A site built from helices and short loops, with aromatic and aliphatic side chains lying among charged ones, poses a double problem: a binder must cover the nonpolar surface without leaving buried charges unpartnered. Here the target is a CdiI immunity protein domain-containing protein from Ancalomicrobiaceae, and the binder is a nanobody. Structures and binding changes alike are computed, not measured in the lab.

Target sequence: MKIPPYFQRASEGFYQGALEYGGHTVEDCVGFGVGSVPQSQCPTLLEWLDFLIASPPEVVAEAWSSLRCEYDWEDPEFIRDILRQMRELCAHRVATGGGGMPG

Starting nanobody: QVQLVESGGGVVQAGGSLRLSCAASGSISSSDVMAWYRQAPGNVRRLVAAISGSGSLTNYEDSVRGRFTISRDNAENTVSLQMNSLKPEDTAIYYCNVNRVPRGSGGVVSSWGQGTQVTVSS

Folding the sequences together gives this model.
């Protein structure tokens, strides 16, 4: 699957060893990745995430497997949960113009 | 709830074209993803193509990329599949599907049509 560069960038918060050795949660990694996406691309990333979250599980799994990501998860429902967390932060950034993270 | 009715199936020769249509009853939203699946005899149902609620984003199975085009008309509540350069291996029952994400839900709710037969003869 061909994926947008800003989706690839959002996924890069899940860097090698982040969960195992870095002491980071999934939420932290989502924050690192989505927070690095240029503010001008957040509306487009949000549209992409909304599409994937509502997509058939085969599309969800294919999209994630197409990333260059250290965490190559295969379970579509687990991936969908990650995408929902990305979507929540992305939507916050759109609404606030990049003002800090919620909570 | 959404009811889905497929039409446009039939018999065509290899190299031919066919256009499937699926009419949805009720409102579909910009968050609802519509898709076509197909099931050949003795095989599992497999995704063919998916389209976003706005129609701006699509996904295709590799075997149909460049030959099939999914499109959507929200004013008519329809999704279509234009199938060009048909091959005998495209022979299957084709199913329309809609996926909805209820607000505040962790799940996806799917609805399916009854299917329409496509047969490609050599």
């Amino acid at each position: 699957m061909k994926i947008p560069p800003y989706f690839q960038r959002a996924s890069e918060g899940f860097y090698q060893g982040a969960l195992e050795y870095g002491g980071h949660t999934v939420e932290d990694c989502v924050g690192f990745g989505v927070g690095s996406v240029p503010q001008s691309q957040c509306p487009t990333l949000l549209e992409w995430l909304d599409f994937l979250i509502a997509s058939p599980p085969e599309v969800v799994a294919e999209a994630w497997s197409s990333l260059r990501c250290e965490y190559d998860w295969e379970d579509p429902e687990f991936i969908r949960d990650i995408l929902r967390q990305m979507r929540e932060l992305c939507a916050h950034r759109v609404a606030t113009g990049g003002g800090g993270m919620p909570g | 709830q959404v009811q889905l009715v497929e039409s446009g199936g039939g018999v065509v020769q290899a190299g031919g074209s066919l256009r499937l249509s699926c009419a949805a009853s009720g409102s579909i939203s910009s968050s609802d993803v519509m898709a076509w699946y197909r099931q050949a005899p003795g095989n599992v149902r497999r995704l063919v193509a998916a389209i976003s609620g706005s129609g701006s984003l699509t996904n295709y199975e590799d075997s149909v990329r460049g030959r099939f085009t999914i499109s959507r008309d929200n004013a008519e509540n329809t999704v279509s599949l234009q199938m060009n350069s048909l091959k005998p291996e495209d022979t299957a029952i084709y199913y329309c599907n809609v996926n909805r994400v209820p607000r505040g839900s962790g799940g996806v709710v799917s609805s399916w049509g009854q299917g329409t037969q496509v047969t490609v003869s050599s």

Numbering is sequential along each chain, not by an antibody scheme, and residues are the binder's unless labelled as the target's. Initially, V33 in CDR1 and S52 and L57 in CDR2 surround target F51. Framework residues Y37 and L47 rest on target P56 and E58, while CDR3 reaches target A54, R80 and R84.

In round 1, N to Q at position 99, in CDR3, is predicted to render the binder far less potent than the starting design. N99 only grazes target A54 and P56. Glutamine keeps the amide and adds a methylene, but the variant has no reliable pose from which to explain the loss.

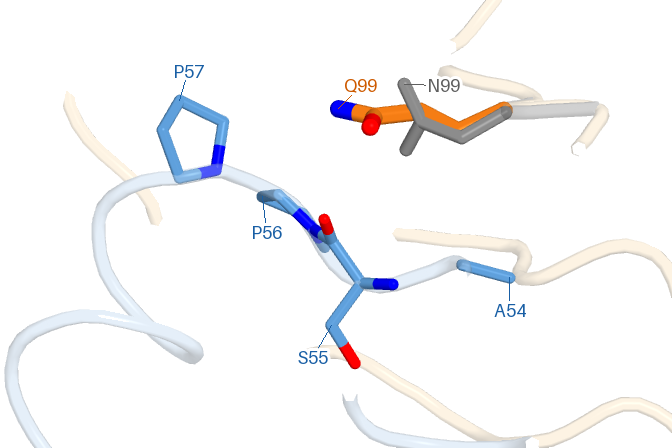
N to Q at position 99, laid onto the earlier pose near target A54 to P57, with the old side chain gray, the new orange and target residues blue. Dashes in these pictures mark polar contacts in a single prediction; only those that persist from model to model count as bonds in the text.

The predicted verdict for round 2, V to T at position 101 in CDR3, is worsened binding. V101 lies against target A54, and the variant cannot be placed confidently. Threonine trades a methyl for a hydroxyl at similar size, suggesting that this contact prefers nonpolar character.

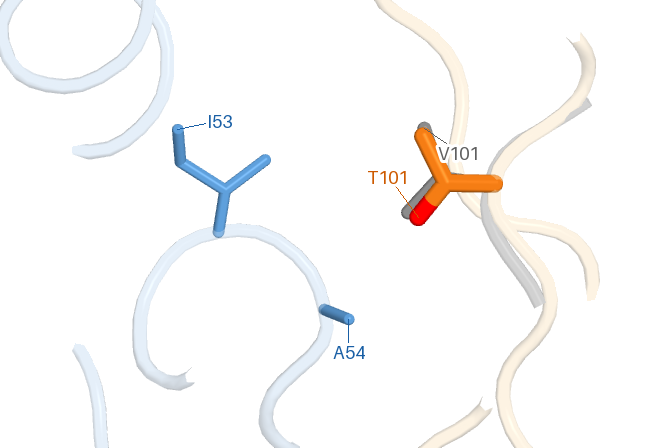
V to T at position 101, beside target I53 and A54.

Computationally, the round 3 binder, carrying A to F at position 35 in CDR1, binds comparably to the starting design. Alanine brushes target P56, whereas the ring presses on target A54 and S55. N99 gains a hydrogen bond, but G106 loses one and N59 loses packing, so the changes may cancel. Alanine stays.

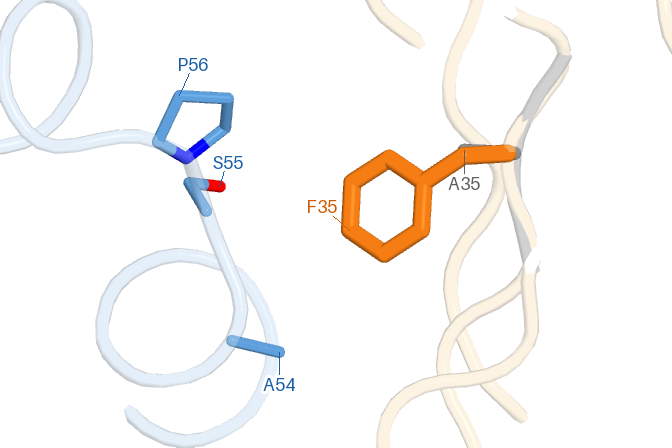
A to F at position 35, near target A54 to P56, with the old binder laid onto the new pose.

Where round 4 makes V to L at position 33 and G to R at position 107, predicted affinity falls steeply. V33 nestles against target F51, A54 and S55, while G107 in CDR3 skims target R84. No dependable pose emerges, and neither replacement can be blamed alone.

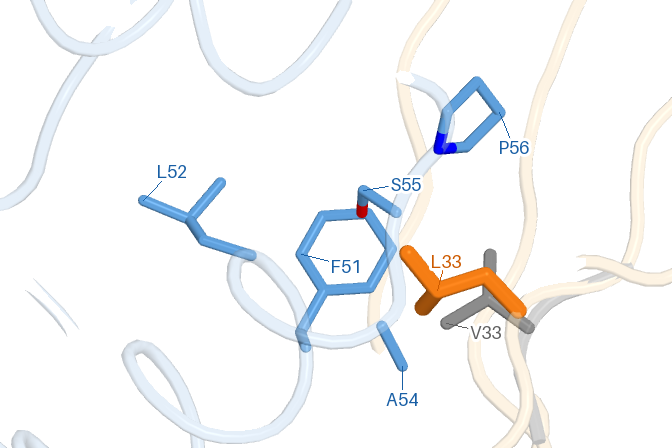
V to L at position 33, laid onto the earlier pose near target F51, A54 and S55.

In round 5, S to Y at position 52 is expected to make the binder much less potent. The small serine sits directly against target F51. A phenol ring may not fit there, although the variant's placement is uncertain.

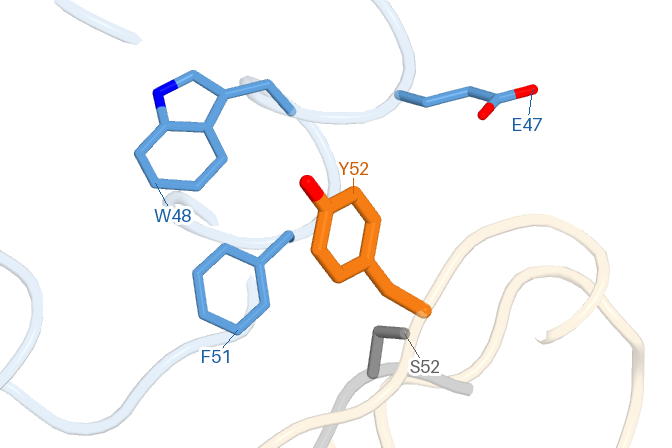
S to Y at position 52, beside target E47, W48 and F51.

For round 6, N to L at position 99, the computed verdict is weaker binding. Leucine turns a glancing contact with target A54 into proper packing, so the contacts do not explain the decline.

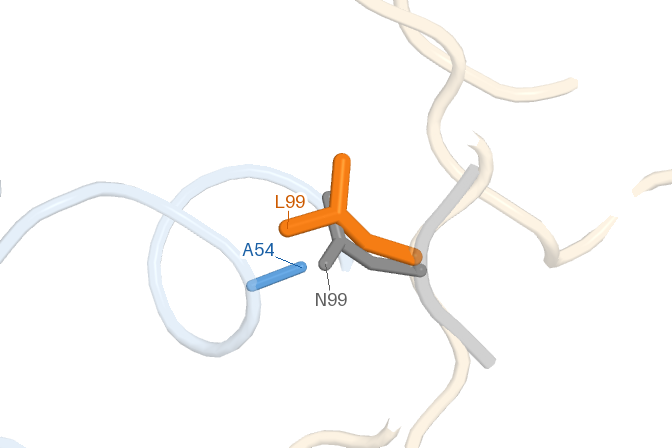
N to L at position 99, near target A54, with the old binder laid onto the new pose.

As modelled, the round 7 binder, with N to F at position 99, binds about as well as the starting design, still the best design so far. The ring lies along target S55, P56 and P57, while Y37 and L47 lose their packing on target P56, apparently an even trade. Since glutamine and leucine fare worse, size alone cannot explain this position.

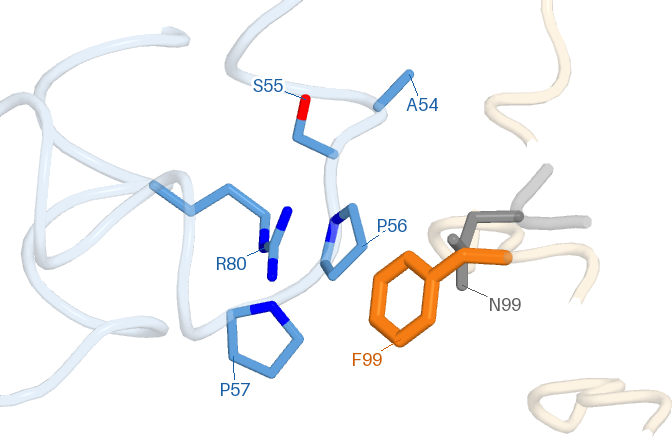
N to F at position 99, beside target A54 to P57 and R80.

When round 8 makes L to F at position 57 and G to D at position 106, predicted affinity climbs. F57 covers target E47, W48 and F51 as leucine does, and D106 in CDR3 keeps the backbone hydrogen bond to target R84. A ring may suit the aromatic neighbours, and a carboxylate may complement the arginine, but their contributions cannot be separated. Both replacements are carried forward.

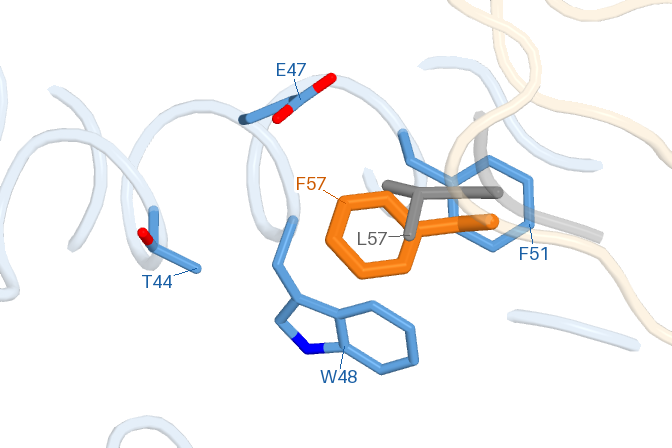
L to F at position 57, beside target T44, E47, W48 and F51.

In round 9, S to W at position 52 is predicted to leave the binder far less potent than the best design so far. Serine's contact with target F51 gives way to an uncertain pose. Two large aromatics now fare badly here, which points to limited room.

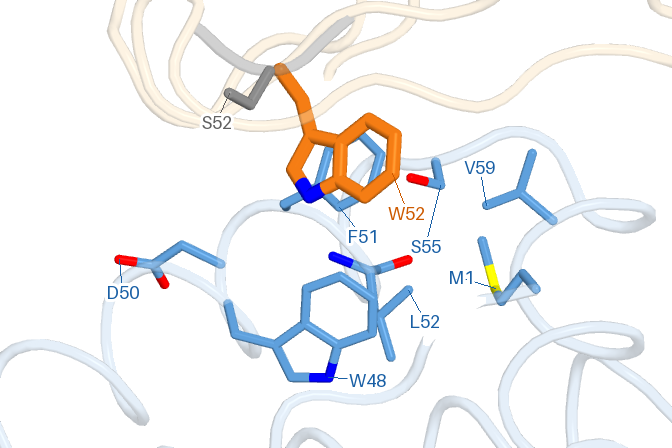
S to W at position 52, laid onto the earlier pose near target W48, F51 and S55.

The modelled verdict for round 10, S to P at position 54 in CDR2, is steady binding. Serine's hydrogen bond to target E47 becomes a packing contact, while N99 gains a hydrogen bond to the backbone of target A54, perhaps compensating. Serine is retained.

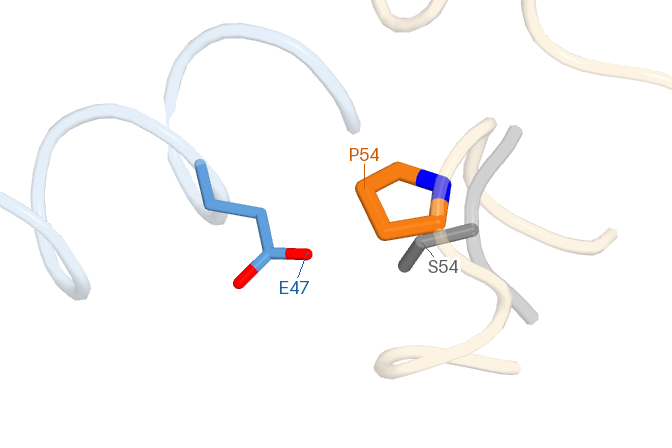
S to P at position 54, beside target E47.

Computationally, the round 11 binder, carrying G to E at position 107, matches the best design so far and is not adopted. Glycine lightly touches target R84, yet glutamate finds no stable partner. A nearby opposite charge does not guarantee a salt bridge.

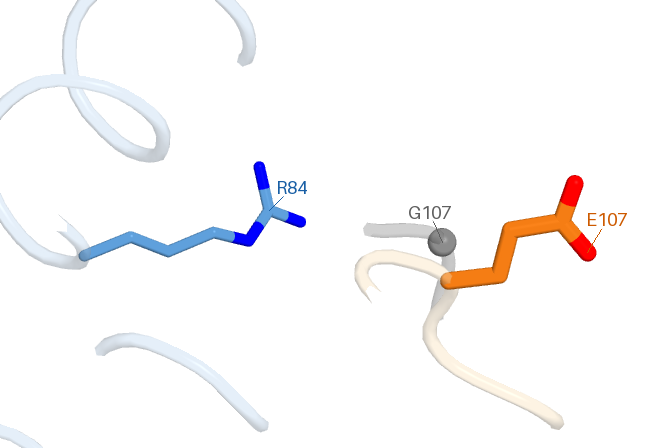
G to E at position 107, near target R84.

Where round 12 combines F to K at position 57 with N to F at position 99, expected affinity drops sharply. The variant has no trustworthy pose. Putting a charge against target W48 and F51 is the likelier cause, since F99 is tolerated in round 7, but lysine is not tested alone.

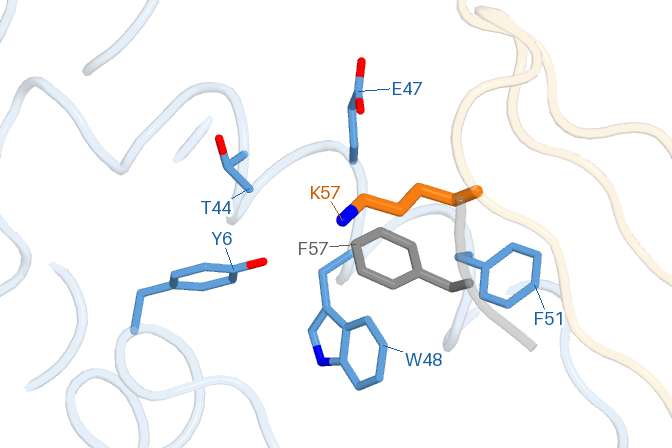
F to K at position 57, beside target Y6, T44, E47, W48 and F51.

In round 13, V to G at position 101 with G to D at position 107 is predicted to make the binder much less potent. Glycine gives up valine's packing on target I53 and A54, position 107 still only skims target R84, and V33, L47 and N59 shed contacts. Lost nonpolar packing would agree with round 2, though neither replacement is isolated.

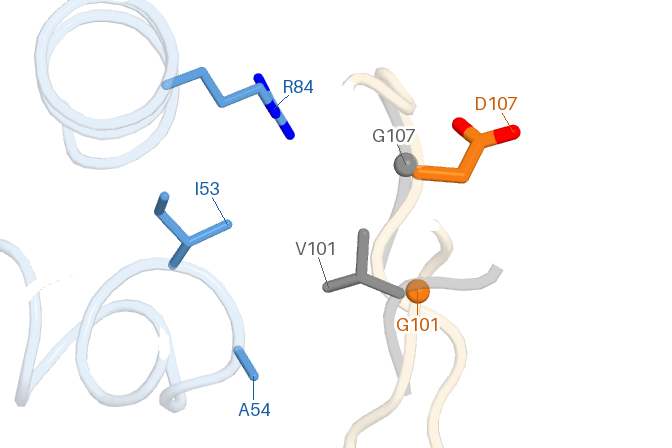
V to G at position 101 and G to D at position 107, with target I53, A54 and R84.

For round 14, N to R at position 59 in CDR2, the predicted verdict is poorer binding. A hydrogen bond to target E62 becomes a salt bridge, and N99 engages target A54, but position 59 leaves target M1 and V33 leaves target S55. The ion pair may not repay the lost packing and the cost of desolvating its charges.

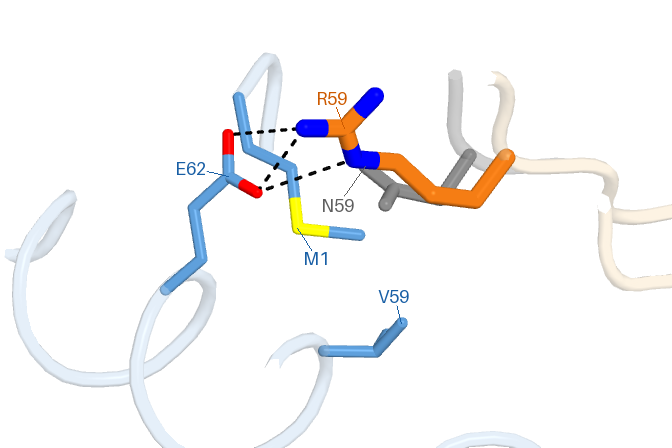
N to R at position 59, beside target M1, V59 and E62.

As modelled, the round 15 binder, with P to L at position 102 in CDR3, binds more favorably than the best design so far and replaces it. Neither residue touches the target consistently, but the pose shifts. A50 meets target F51, and S52 takes over from S56 in hydrogen bonding to target E47, while V33 and L47 lose some packing. Releasing proline's backbone constraint may let the binder settle differently.

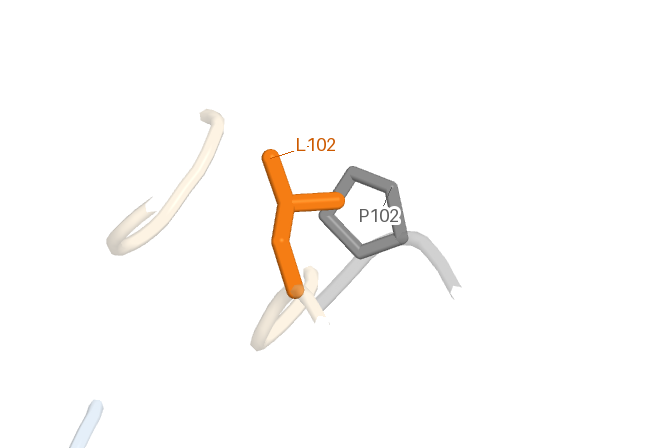
P to L at position 102, with the old binder laid onto the new pose and no target residue close enough to draw.

Where round 16 makes A to M at position 50, in CDR2, computed affinity rises, and the replacement is kept. Methionine preserves alanine's contact with target F51 and also reaches target S55. Its flexible, nonpolar chain plausibly fills space that a methyl leaves empty.

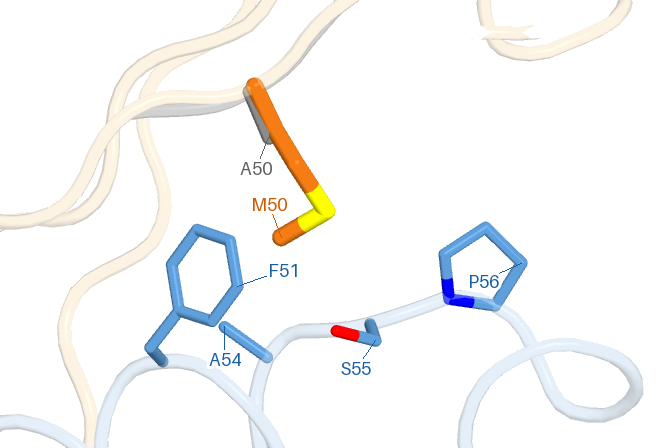
A to M at position 50, beside target F51 and A54 to P56.

In round 17, G to R at position 107, now alone, is expected to render the binder less potent than the best design so far. The slight contact with target R84 disappears, although D106 regains a backbone hydrogen bond to that residue. Repulsion between the arginines is possible, but the contacts do not establish it.

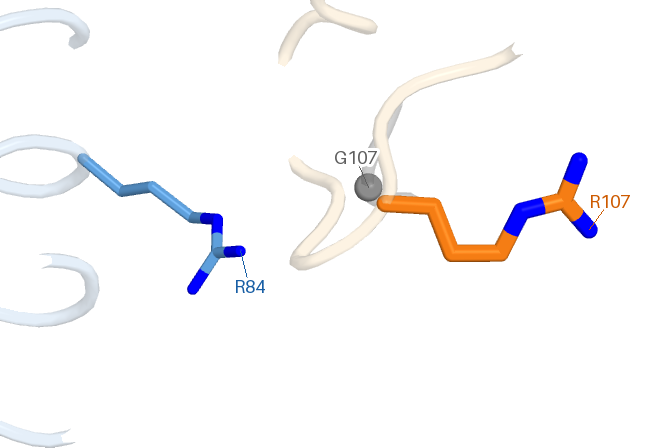
G to R at position 107, near target R84.

The computed verdict for round 18, V to I at position 108 in CDR3, is essentially unchanged binding. Isoleucine firms up a marginal contact with target I53, and V101 reaches target R87, but R103 and G104 lose their salt bridge and backbone hydrogen bond to target E88. Packing seems to be exchanged for polar contacts, and valine stays.

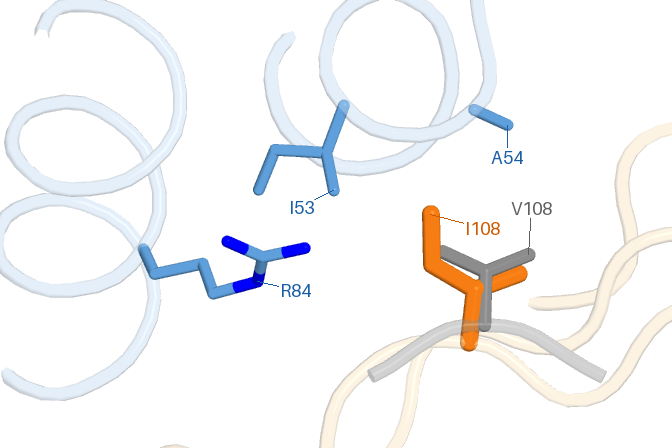
V to I at position 108, beside target I53, A54 and R84.

The best design overall comes from round 16 and is predicted to bind far better than the start, with a confidently modelled interface. It carries A to M at position 50, L to F at 57, P to L at 102 and G to D at 106.

Final nanobody: QVQLVESGGGVVQAGGSLRLSCAASGSISSSDVMAWYRQAPGNVRRLVAMISGSGSFTNYEDSVRGRFTISRDNAENTVSLQMNSLKPEDTAIYYCNVNRVLRGSDGVVSSWGQGTQVTVSS

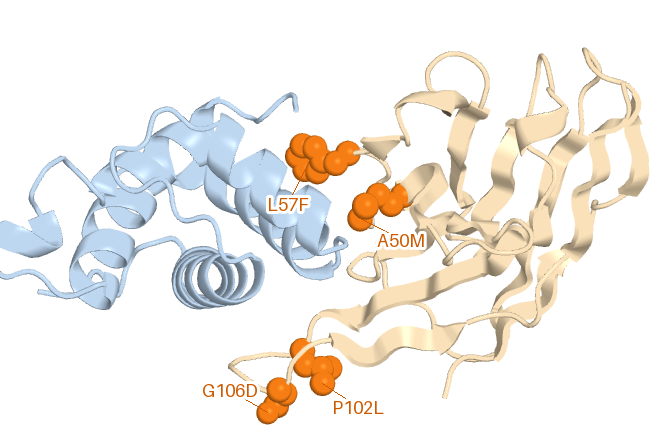
The final complex, with the target pale blue, the binder pale orange and side chains that differ from the start as orange spheres.

The predictions favor a binder that surrounds target F51 with mostly nonpolar side chains: V33, a flexible M50 and an aromatic F57, which also covers target W48, with N59 alongside. Position 52 is best kept small and polar, joining G53 and S54 in hydrogen bonding to target E47. Y37 and L47 cover target P56, N99 meets target A54, and a nonpolar V101 rests on target D50 and I53. The positive R103 and the G104 backbone hold target E88. Leucine is favored over proline at 102, apparently indirectly, while F57 and D106 are supported only as a pair.

The predictions discourage bulky aromatics at 52, glutamine or leucine at 99, threonine at 101 and arginine at 59 or 107. Leucine at 33, lysine at 57 and glycine at 101 are suspect, though each appears only alongside another replacement. Extra packing or a new salt bridge is worth weighing against whatever it displaces elsewhere.